The starting design is an antibody Fv that sits on signal peptidase I from Actinomycetes (possibly a single domain of it), mainly through CDR-H3 and CDR-L1. All structures and binding effects here are predictions from computer-modelled interfaces, not measurements.

Target: MTDWTSGNAAEDGQPTRGWLVGHFIDPSEGVRSSNDVEVKWGIHPAGDKRPEWTSDDQRTTLVLLVEGHFRVDVTDGSKTMERPGDYIMWGAGVDHSWEALADSVVMTVRWPSQT

Starting design: VH: EVQLVESGGGLVQPGGSLRLSCAASGFKVKGYKMNWVRQAPGKGLEWVGEIWYKSRNPTTHYAESVKGRFTISRDDSKNSLYLQMNSLKTEDTAVYYCARLESDNDIDGPPEEYFDPWGQGTTVTVSS VL: DIVMTQTPLSLSVTPGQPASISCKSSQSLDFLGVDFYFNWVLQKPGQSPQRLIYETKFRDSGVPDRFSGSGSGTDFTLKISRVEAEDVGVYYCMQYKNPLTFGQGTKLEIK

This is the structural model for those sequences.
């Protein structure tokens, strides 16, 4: 139908737990439905944390701070993101965990988007 | 299937104690904030308290009406929650539900549909 | 605590007619531009409560599209476009931004 769309990531991502773009988006949403990339708008109150480390994800992942104060831990290091634009990025198989040190918004981009 | 099953309700005199259990199946309670909610006969829903994520020394919060008398605990290795009720009063008479009422969100978690299960409830009657 | 005030507390509706339930919170439930701390819960006769609408406007799995939620901030509405017999029960709004609280409930009956 259309080659473009616009909106608000916080509102539009809600039906899919914050995911704005990916293969799991209904094709009627147009360019948001993609096999190439997944994009999430993550909203995290202060004190939120992952209860356990992840394992065995094969995608390349970028996490970028939009607002707030947010720590991501990976196997051999960590990044405390404290200014808009701070990021951390990892490849296939890197275990990670995280904690929101203040009310935070982070954007996750990862690829590919598998079916 | 996802289920929560409460047990341990019964008849108790004022001033007595009871311990309720909530067993989860179809998902792991580890990593989720969990709640107890009660409903007095003919009345609406009343939140009792919550227990946060940590397997050890988790944060808990309670409604003012039960603070100091009720204690929520979790045993993630048994996929279970507990409500210890002490110094029971007649106004504590209710059906007690355990529930997951709030969703946790991972920075790269799946786009899975939210599910917030409620148990079937267990009846506590406090009367002389 | 955040007080949730439902109106009406009781509703008697002819089948096929619309119904509307209002819920007001004593504090804004907005969080970074999203009202995700607000849900609607339905308790059918003889059953446990079940989530009906999550995050103000999203229907839970299996909920018919005649149910819709709307609102923001402090004012929230549940609408049923055409009430059916299976819709009877008590509808609760709830918030979980602070200590979790419920509205008083709205009993929906068929006329």
């Amino acid at each position: 139908m259309t080659d473009w769309t616009s909106g608000n990531a916080a509102e539009d991502g809600q039906p899919t737990r914050g995911w704005l773009v990916g293969h799991f988006i209904d094709p009627s949403e147009g360019v948001r439905s993609s096999n190439d990339v997944e994009v999430k708008w993550g909203i995290h109150p202060a004190g939120d944390k992952r209860p356990e480390w992840t394992s065995d994800d094969q995608r390349t992942t970028l996490v970028l701070l939009v607002e707030g104060h947010f720590r991501v831990d990976v196997t051999d290091g960590s990044k405390t993101m404290e200014r808009p634009g701070d990021y951390i990025m990892w490849g296939a198989g890197v275990d990670h965990s995280w904690e929101a040190l203040a009310d935070s918004v982070v954007m996750t981009v990862r690829w590919p988007s598998q079916t | 299937e996802v289920q929560l099953v409460e047990s341990g309700g019964g008849l108790v005199q004022p001033g007595g104690s009871l311990r309720l259990s909530c067993a989860a199946s179809g998902f792991k309670v580890k990593g989720y904030k969990m709640n107890w909610v009660r409903q007095a006969p003919g009345k609406g829903l009343e939140w009792v308290g919550e227990i946060w994520y940590k397997s050890r020394n988790p944060t808990t919060h309670y409604a003012e009406s039960v603070k100091g008398r009720f204690t929520i605990s979790r045993d993630d290795s048994k996929n279970s929650l507990y409500l210890q009720m002490n110094s029971l009063k007649t106004e504590d008479t209710a059906v007690y539900y355990c529930a997951r009422l709030e969703s946790d969100n991972d920075i790269d978690g799946p786009p899975e549909e939210y599910f917030d299960p409620w148990g079937q409830g267990t009846t506590v009657t406090v009367s002389s | 605590d955040i007080v949730m005030t439902q109106t009406p507390l009781s509703l008697s509706v002819t089948p096929g007619q619309p119904a509307s339930i209002s819920c007001k919170s004593s504090q804004s439930l907005d969080f970074l531009g999203v009202d995700f701390y607000f849900n609607w819960v339905l308790q059918k006769p003889g059953q446990s409560p079940q989530r009906l609408i999550y995050e103000t406007k999203f229907r839970d799995s299996g909920v018919p599209d005649r149910f819709s939620g709307s609102g923001s901030g402090t004012d929230f509405t549940l609408k049923i476009s055409r009430v059916e017999a299976e819709d009877v029960g008590v509808y609760y709004c709830m918030q979980y931004k602070n200590p979790l609280t419920f509205g008083q409930g709205t009993k929906l009956e068929i006329k």

Binder residues carry H: or L: for the heavy or light chain, target residues have no prefix, and numbering is sequential along each chain. In CDR-H3, H:Asp106 forms a salt bridge with Arg50, H:Ile107 rests against Phe70 and Trp98, and H:Pro111 lies against Thr16, Trp19 and Phe24. CDR-L1 gathers hydrophobic side chains around Ile43, while CDR-L2 meets Gln14 and Pro15.

The first variant combines L:L32F and L:Y37F, and it far outperforms the start in silico. Where L:Leu32 meets only Val105, the phenylalanine also covers Glu67, Asp103 and Ser104. L:Phe37, lacking the hydroxyl, settles against Pro45, which the tyrosine only grazes. Fuller contact plausibly explains the gain, though neither mutation is tested alone. Both are kept, making this the incumbent.

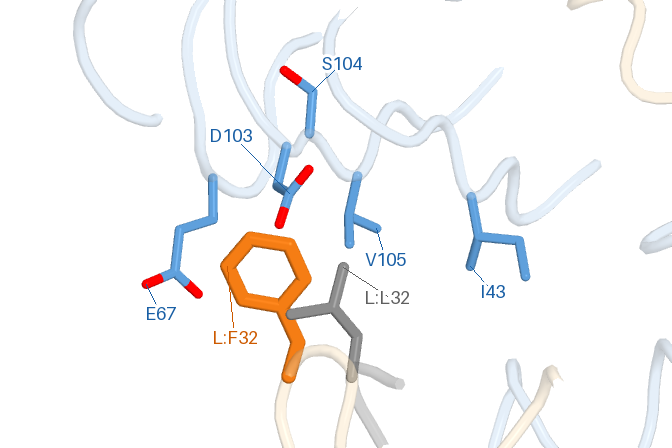
L:L32F is shown with Ile43, Glu67, Asp103 and Val105, the old side chain in gray, the new in orange and target residues in blue. The close-ups each come from a single predicted structure, whose polar contacts are dashed; the text follows the consensus of the predictions, so the two can differ.

H:N105H with H:E113Q performs about like the incumbent, which stays. The histidine gives up the asparagine's hydrogen bond to the Ile43 backbone and makes only glancing contacts, while H:Gln113 turns a faint contact with Arg17 into a hydrogen bond. The loss and gain may cancel.

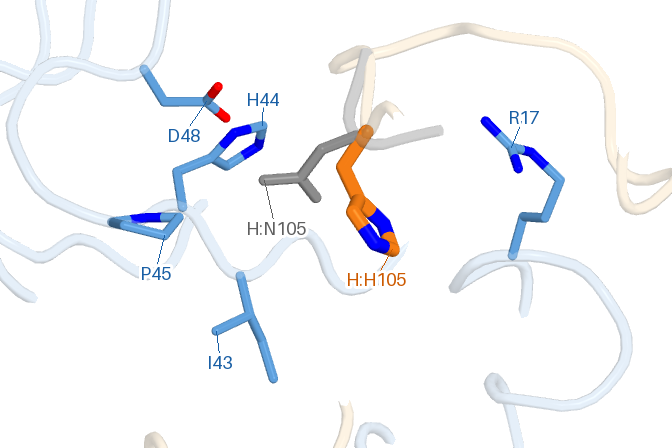
H:N105H is shown with Arg17, Ile43 and His44.

Pairing H:I107F with H:F115M is expected to hurt, and neither is kept. H:Phe107 retains Phe70 and Trp98 and reaches Val63 and Trp90, but its backbone hydrogen bond to Thr108 disappears. H:Met115 loses a marginal contact with Arg17. Despite salt bridges gained elsewhere, the bulky ring may shift the loop unfavorably, or the methionine may support it less well.

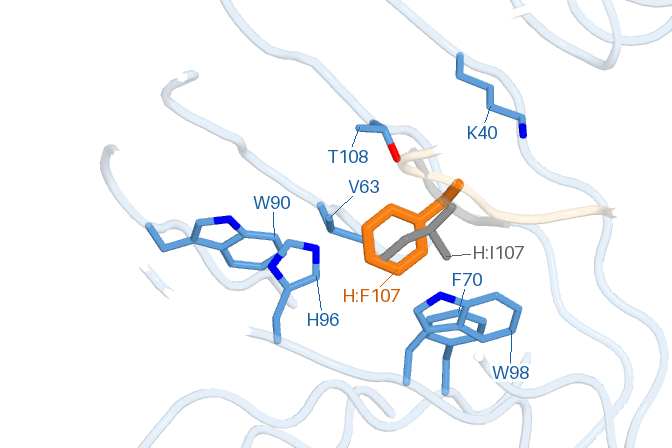
H:I107F appears among Val63, Phe70, Trp90, Trp98 and Thr108.

The variant carrying H:D106N and H:E113S underperforms in silico and is dropped. The neutral amide keeps the backbone hydrogen bond to Lys40 but forfeits the aspartate's salt bridge with Arg50 and hydrogen bond to Trp98. H:Ser113 loses only a light touch on Arg17. The missing charge at H:106 is a plausible cause, even though H:Asp108 now pairs with Arg50, but the mutations are not separated.

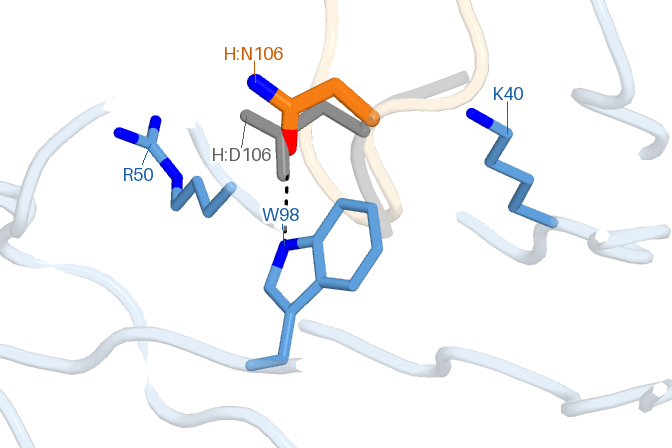
H:D106N is shown with Lys40, Arg50 and Trp98.

H:D104Y, on its own, outperforms the incumbent in silico and is carried forward. The aspartate only brushes Arg17, whereas the tyrosine makes a backbone hydrogen bond to it and lies against Arg50, Pro51 and Trp98. Arginine, proline and tryptophan all offer surfaces that suit an aromatic ring, which probably accounts for the improvement. Nearby, H:Asn105 also engages Arg17, while H:Pro111 loses Trp19.

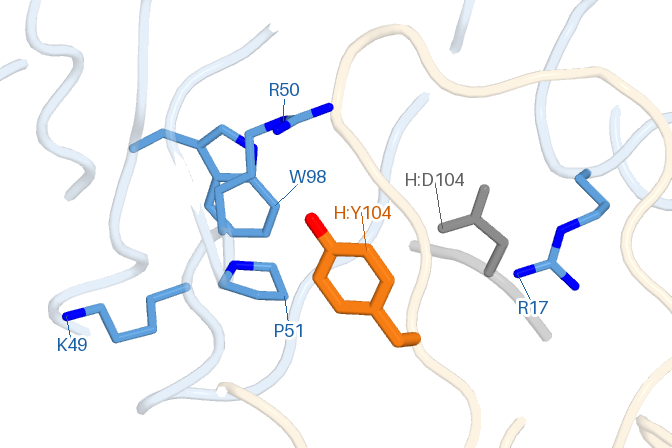
H:D104Y is shown with Arg17, Arg50, Pro51 and Trp98.

Together, H:E113Y and L:F58N leave predicted binding about unchanged and are not adopted. H:Tyr113 stays against Arg17 without the salt bridge that the glutamate makes in this incumbent. L:Asn58 trades ring contacts with Gln14 and Pro15 for a hydrogen bond to the Gln14 backbone. This region appears to accept either kind of contact.

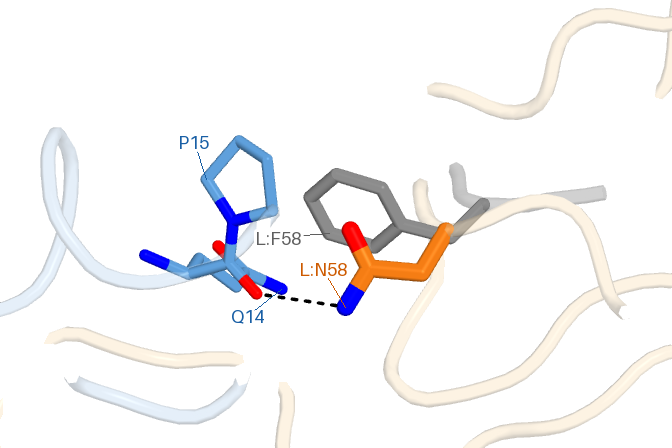
L:F58N appears beside Gln14 and Pro15.

H:Y104V plus L:F31Y is expected to hurt badly, so the incumbent stands. The short valine keeps Trp98 but loses Arg17, Arg50 and Pro51. L:Tyr31 adds hydrogen bonds to Asp103 and the His44 backbone, while L:Val34 loses Ile43 and L:Glu55 loses its hydrogen bond to Gln14. The result fits the value of a ring at H:104, although the light-chain mutation may share the blame.

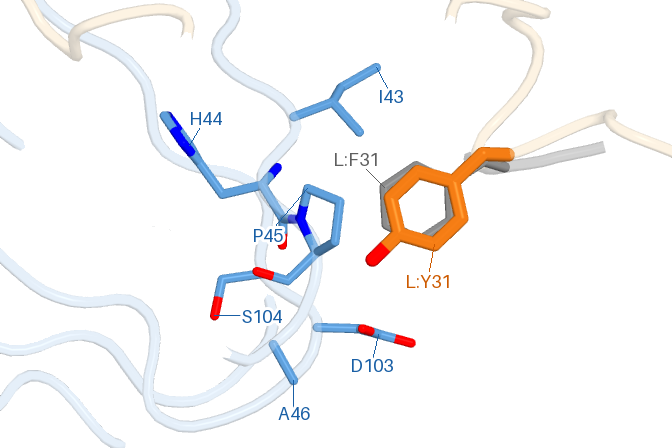
L:F31Y is shown with Ile43, His44, Pro45 and Asp103.

With H:V29I, the prediction stays about level, and the valine is retained. Neither side chain makes lasting contact with the target from this CDR-H1 position, so the extra carbon presumably has nothing to engage.

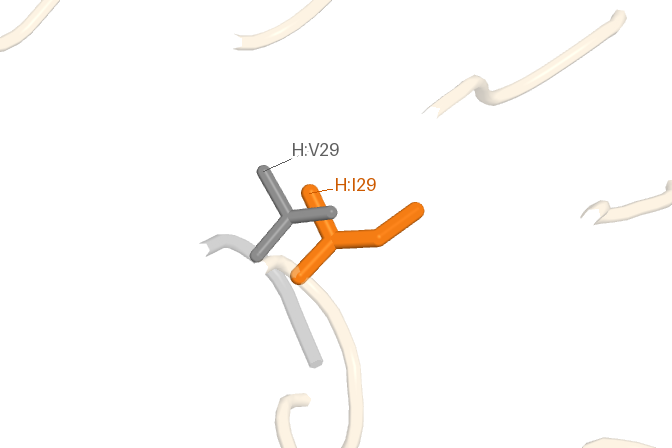
H:V29I is shown with no target residue near enough to draw.

Combining H:Y32E and L:F31D gives a variant that underperforms severely in silico and is discarded. H:Glu32 loses the tyrosine's contact with Pro51. L:Asp31 gives up the ring's contacts with Ile43, His44, Pro45 and Asp103, and puts a negative charge near that same Asp103. H:Tyr53 also shifts from Gly47 and Lys49 to Pro51. Lost nonpolar contact and charge repulsion may both contribute.

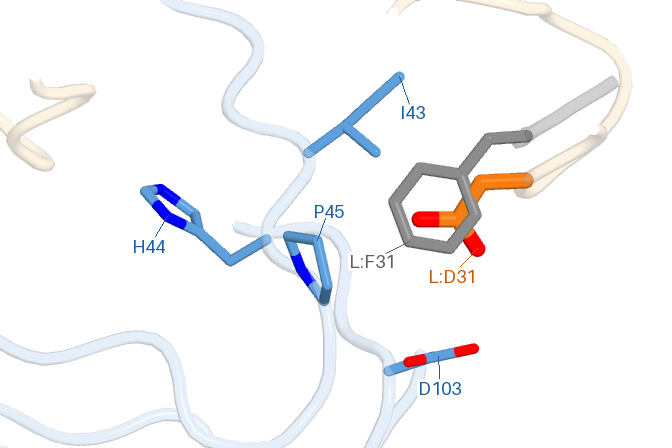
L:F31D is shown with Ile43, His44, Pro45 and Asp103.

H:E112R alongside H:E113Y is expected to hurt greatly, and both glutamates stay. H:Arg112 only skims Pro15, Thr16 and Arg17, much as the glutamate skims Arg17, and H:Tyr113 loses the salt bridge to that arginine. Since H:E113Y is tolerated in the earlier pairing, the trouble may lie in removing both acids while adding a positive charge near Arg17.

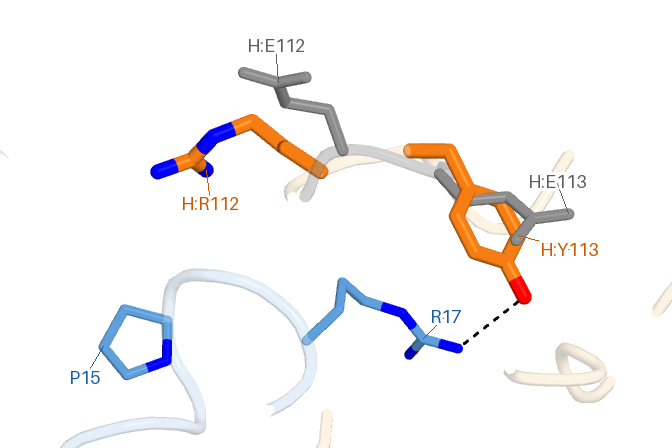
H:E112R and H:E113Y appear with Pro15 and Arg17.

In silico, the pair H:D106V and H:P111Y underperforms by a wide margin and is set aside. Like asparagine before it, valine loses the Arg50 salt bridge and the Trp98 hydrogen bond. H:Tyr111 keeps Phe24 and exchanges Thr16 for Trp19 and His23, but lacks proline's backbone constraint. H:Tyr104 also comes away from Arg50 and Trp98, suggesting a wider disturbance of the loop.

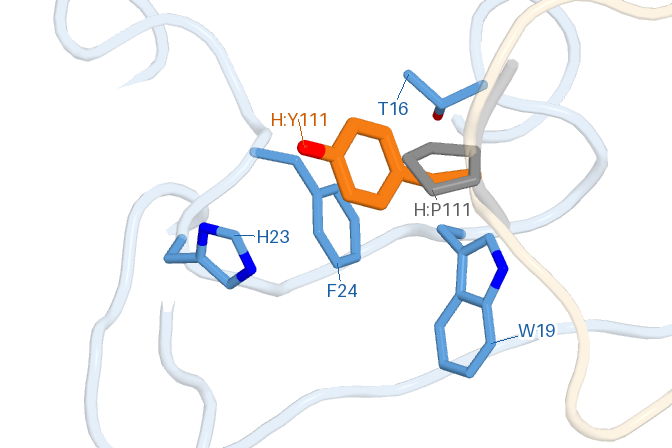
H:P111Y is shown with Thr16, Trp19, His23 and Phe24.

H:Y53R is expected to make little difference and is not kept. Arginine preserves the hydrogen bond to the Gly47 backbone and the contact with Lys49, and adds a salt bridge with Asp48. The contacts do not explain why this brings no gain, though the cost of stripping water from charged groups can offset their pairing.

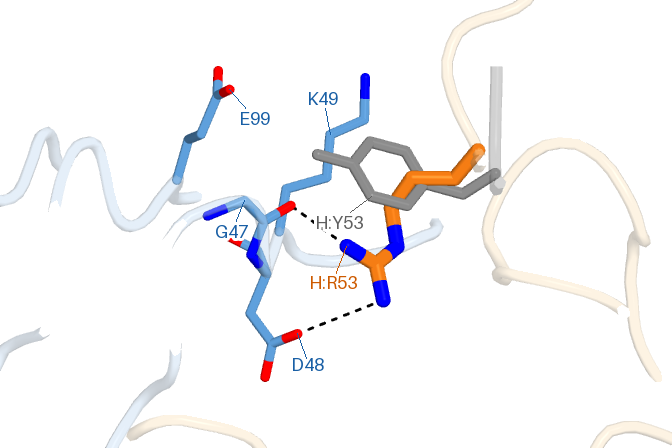
H:Y53R appears with Gly47, Asp48 and Lys49.

L:F31L with L:F58I is expected to help, and this variant becomes the incumbent. L:Leu31 holds Ile43, Pro45 and Asp103 but releases His44. L:Ile58 holds Gln14 but releases Pro15, and L:Glu55 gains a backbone hydrogen bond to Gln14. Smaller hydrophobic side chains may fit more comfortably here, though the gain cannot be assigned to either mutation.

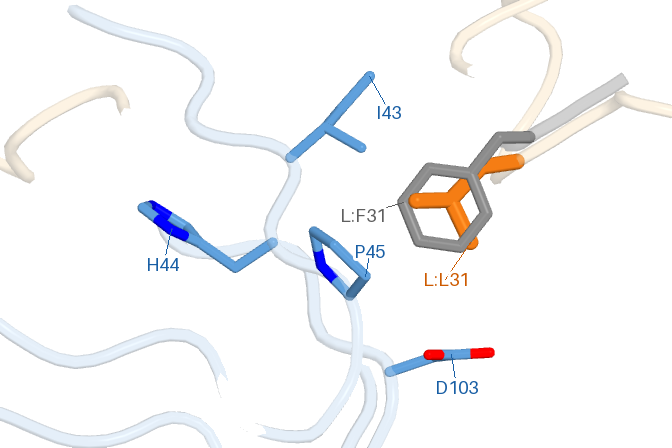
L:F31L is shown with Ile43, His44, Pro45 and Asp103.

H:I107L roughly ties with the incumbent in silico, so isoleucine remains. Leucine adds Val63 and Val106 to the contacts with Phe70 and Trp98 and, unlike phenylalanine, preserves the backbone hydrogen bond to Thr108. The pocket seems adequately filled by either isomer.

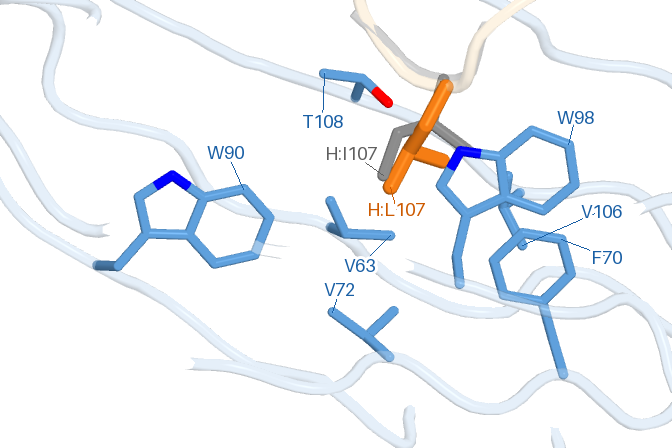
H:I107L appears among Val63, Phe70, Trp98, Val106 and Thr108.

The best design overall carries H:D104Y, L:F31L, L:L32F, L:Y37F and L:F58I. It far outperforms the start in silico, and its interface is predicted with confidence.

Final design: VH: EVQLVESGGGLVQPGGSLRLSCAASGFKVKGYKMNWVRQAPGKGLEWVGEIWYKSRNPTTHYAESVKGRFTISRDDSKNSLYLQMNSLKTEDTAVYYCARLESYNDIDGPPEEYFDPWGQGTTVTVSS VL: DIVMTQTPLSLSVTPGQPASISCKSSQSLDLFGVDFFFNWVLQKPGQSPQRLIYETKIRDSGVPDRFSGSGSGTDFTLKISRVEAEDVGVYYCMQYKNPLTFGQGTKLEIK

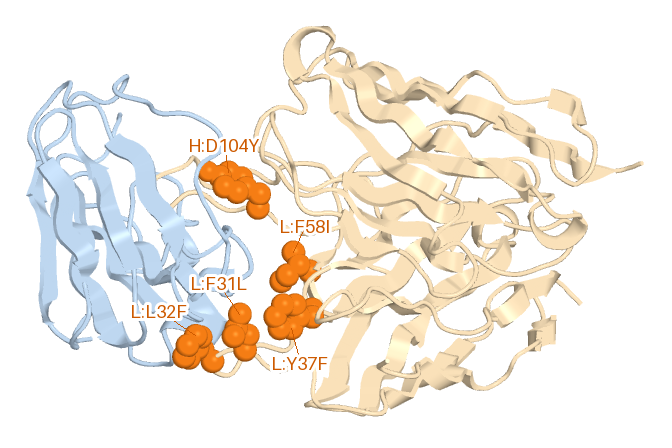
The final complex shows the target in pale blue, the binder in pale orange and the mutated side chains as orange spheres.

For this target, the predictions favor a CDR-H3 with an aromatic ring at H:104 against Arg50, Pro51 and Trp98, an aspartate at H:106 paired with Arg50, and isoleucine or leucine at H:107 beside Phe70. In CDR-L1 they favor hydrophobic cover over Ile43, Pro45 and Val105, with leucine at L:31 and phenylalanine at L:32 and L:37, joined by isoleucine at L:58 in CDR-L2. H:29 and H:53 tolerate the substitutions tried, without benefit.

The warnings all come from paired mutations, so each is tentative. The predictions disfavor shrinking H:104, neutralizing H:106, putting an aromatic ring at H:107 or H:111, placing an acid near Asp103, removing the H:Tyr32 ring from Pro51, and making H:112 and H:113 net positive beside Arg17.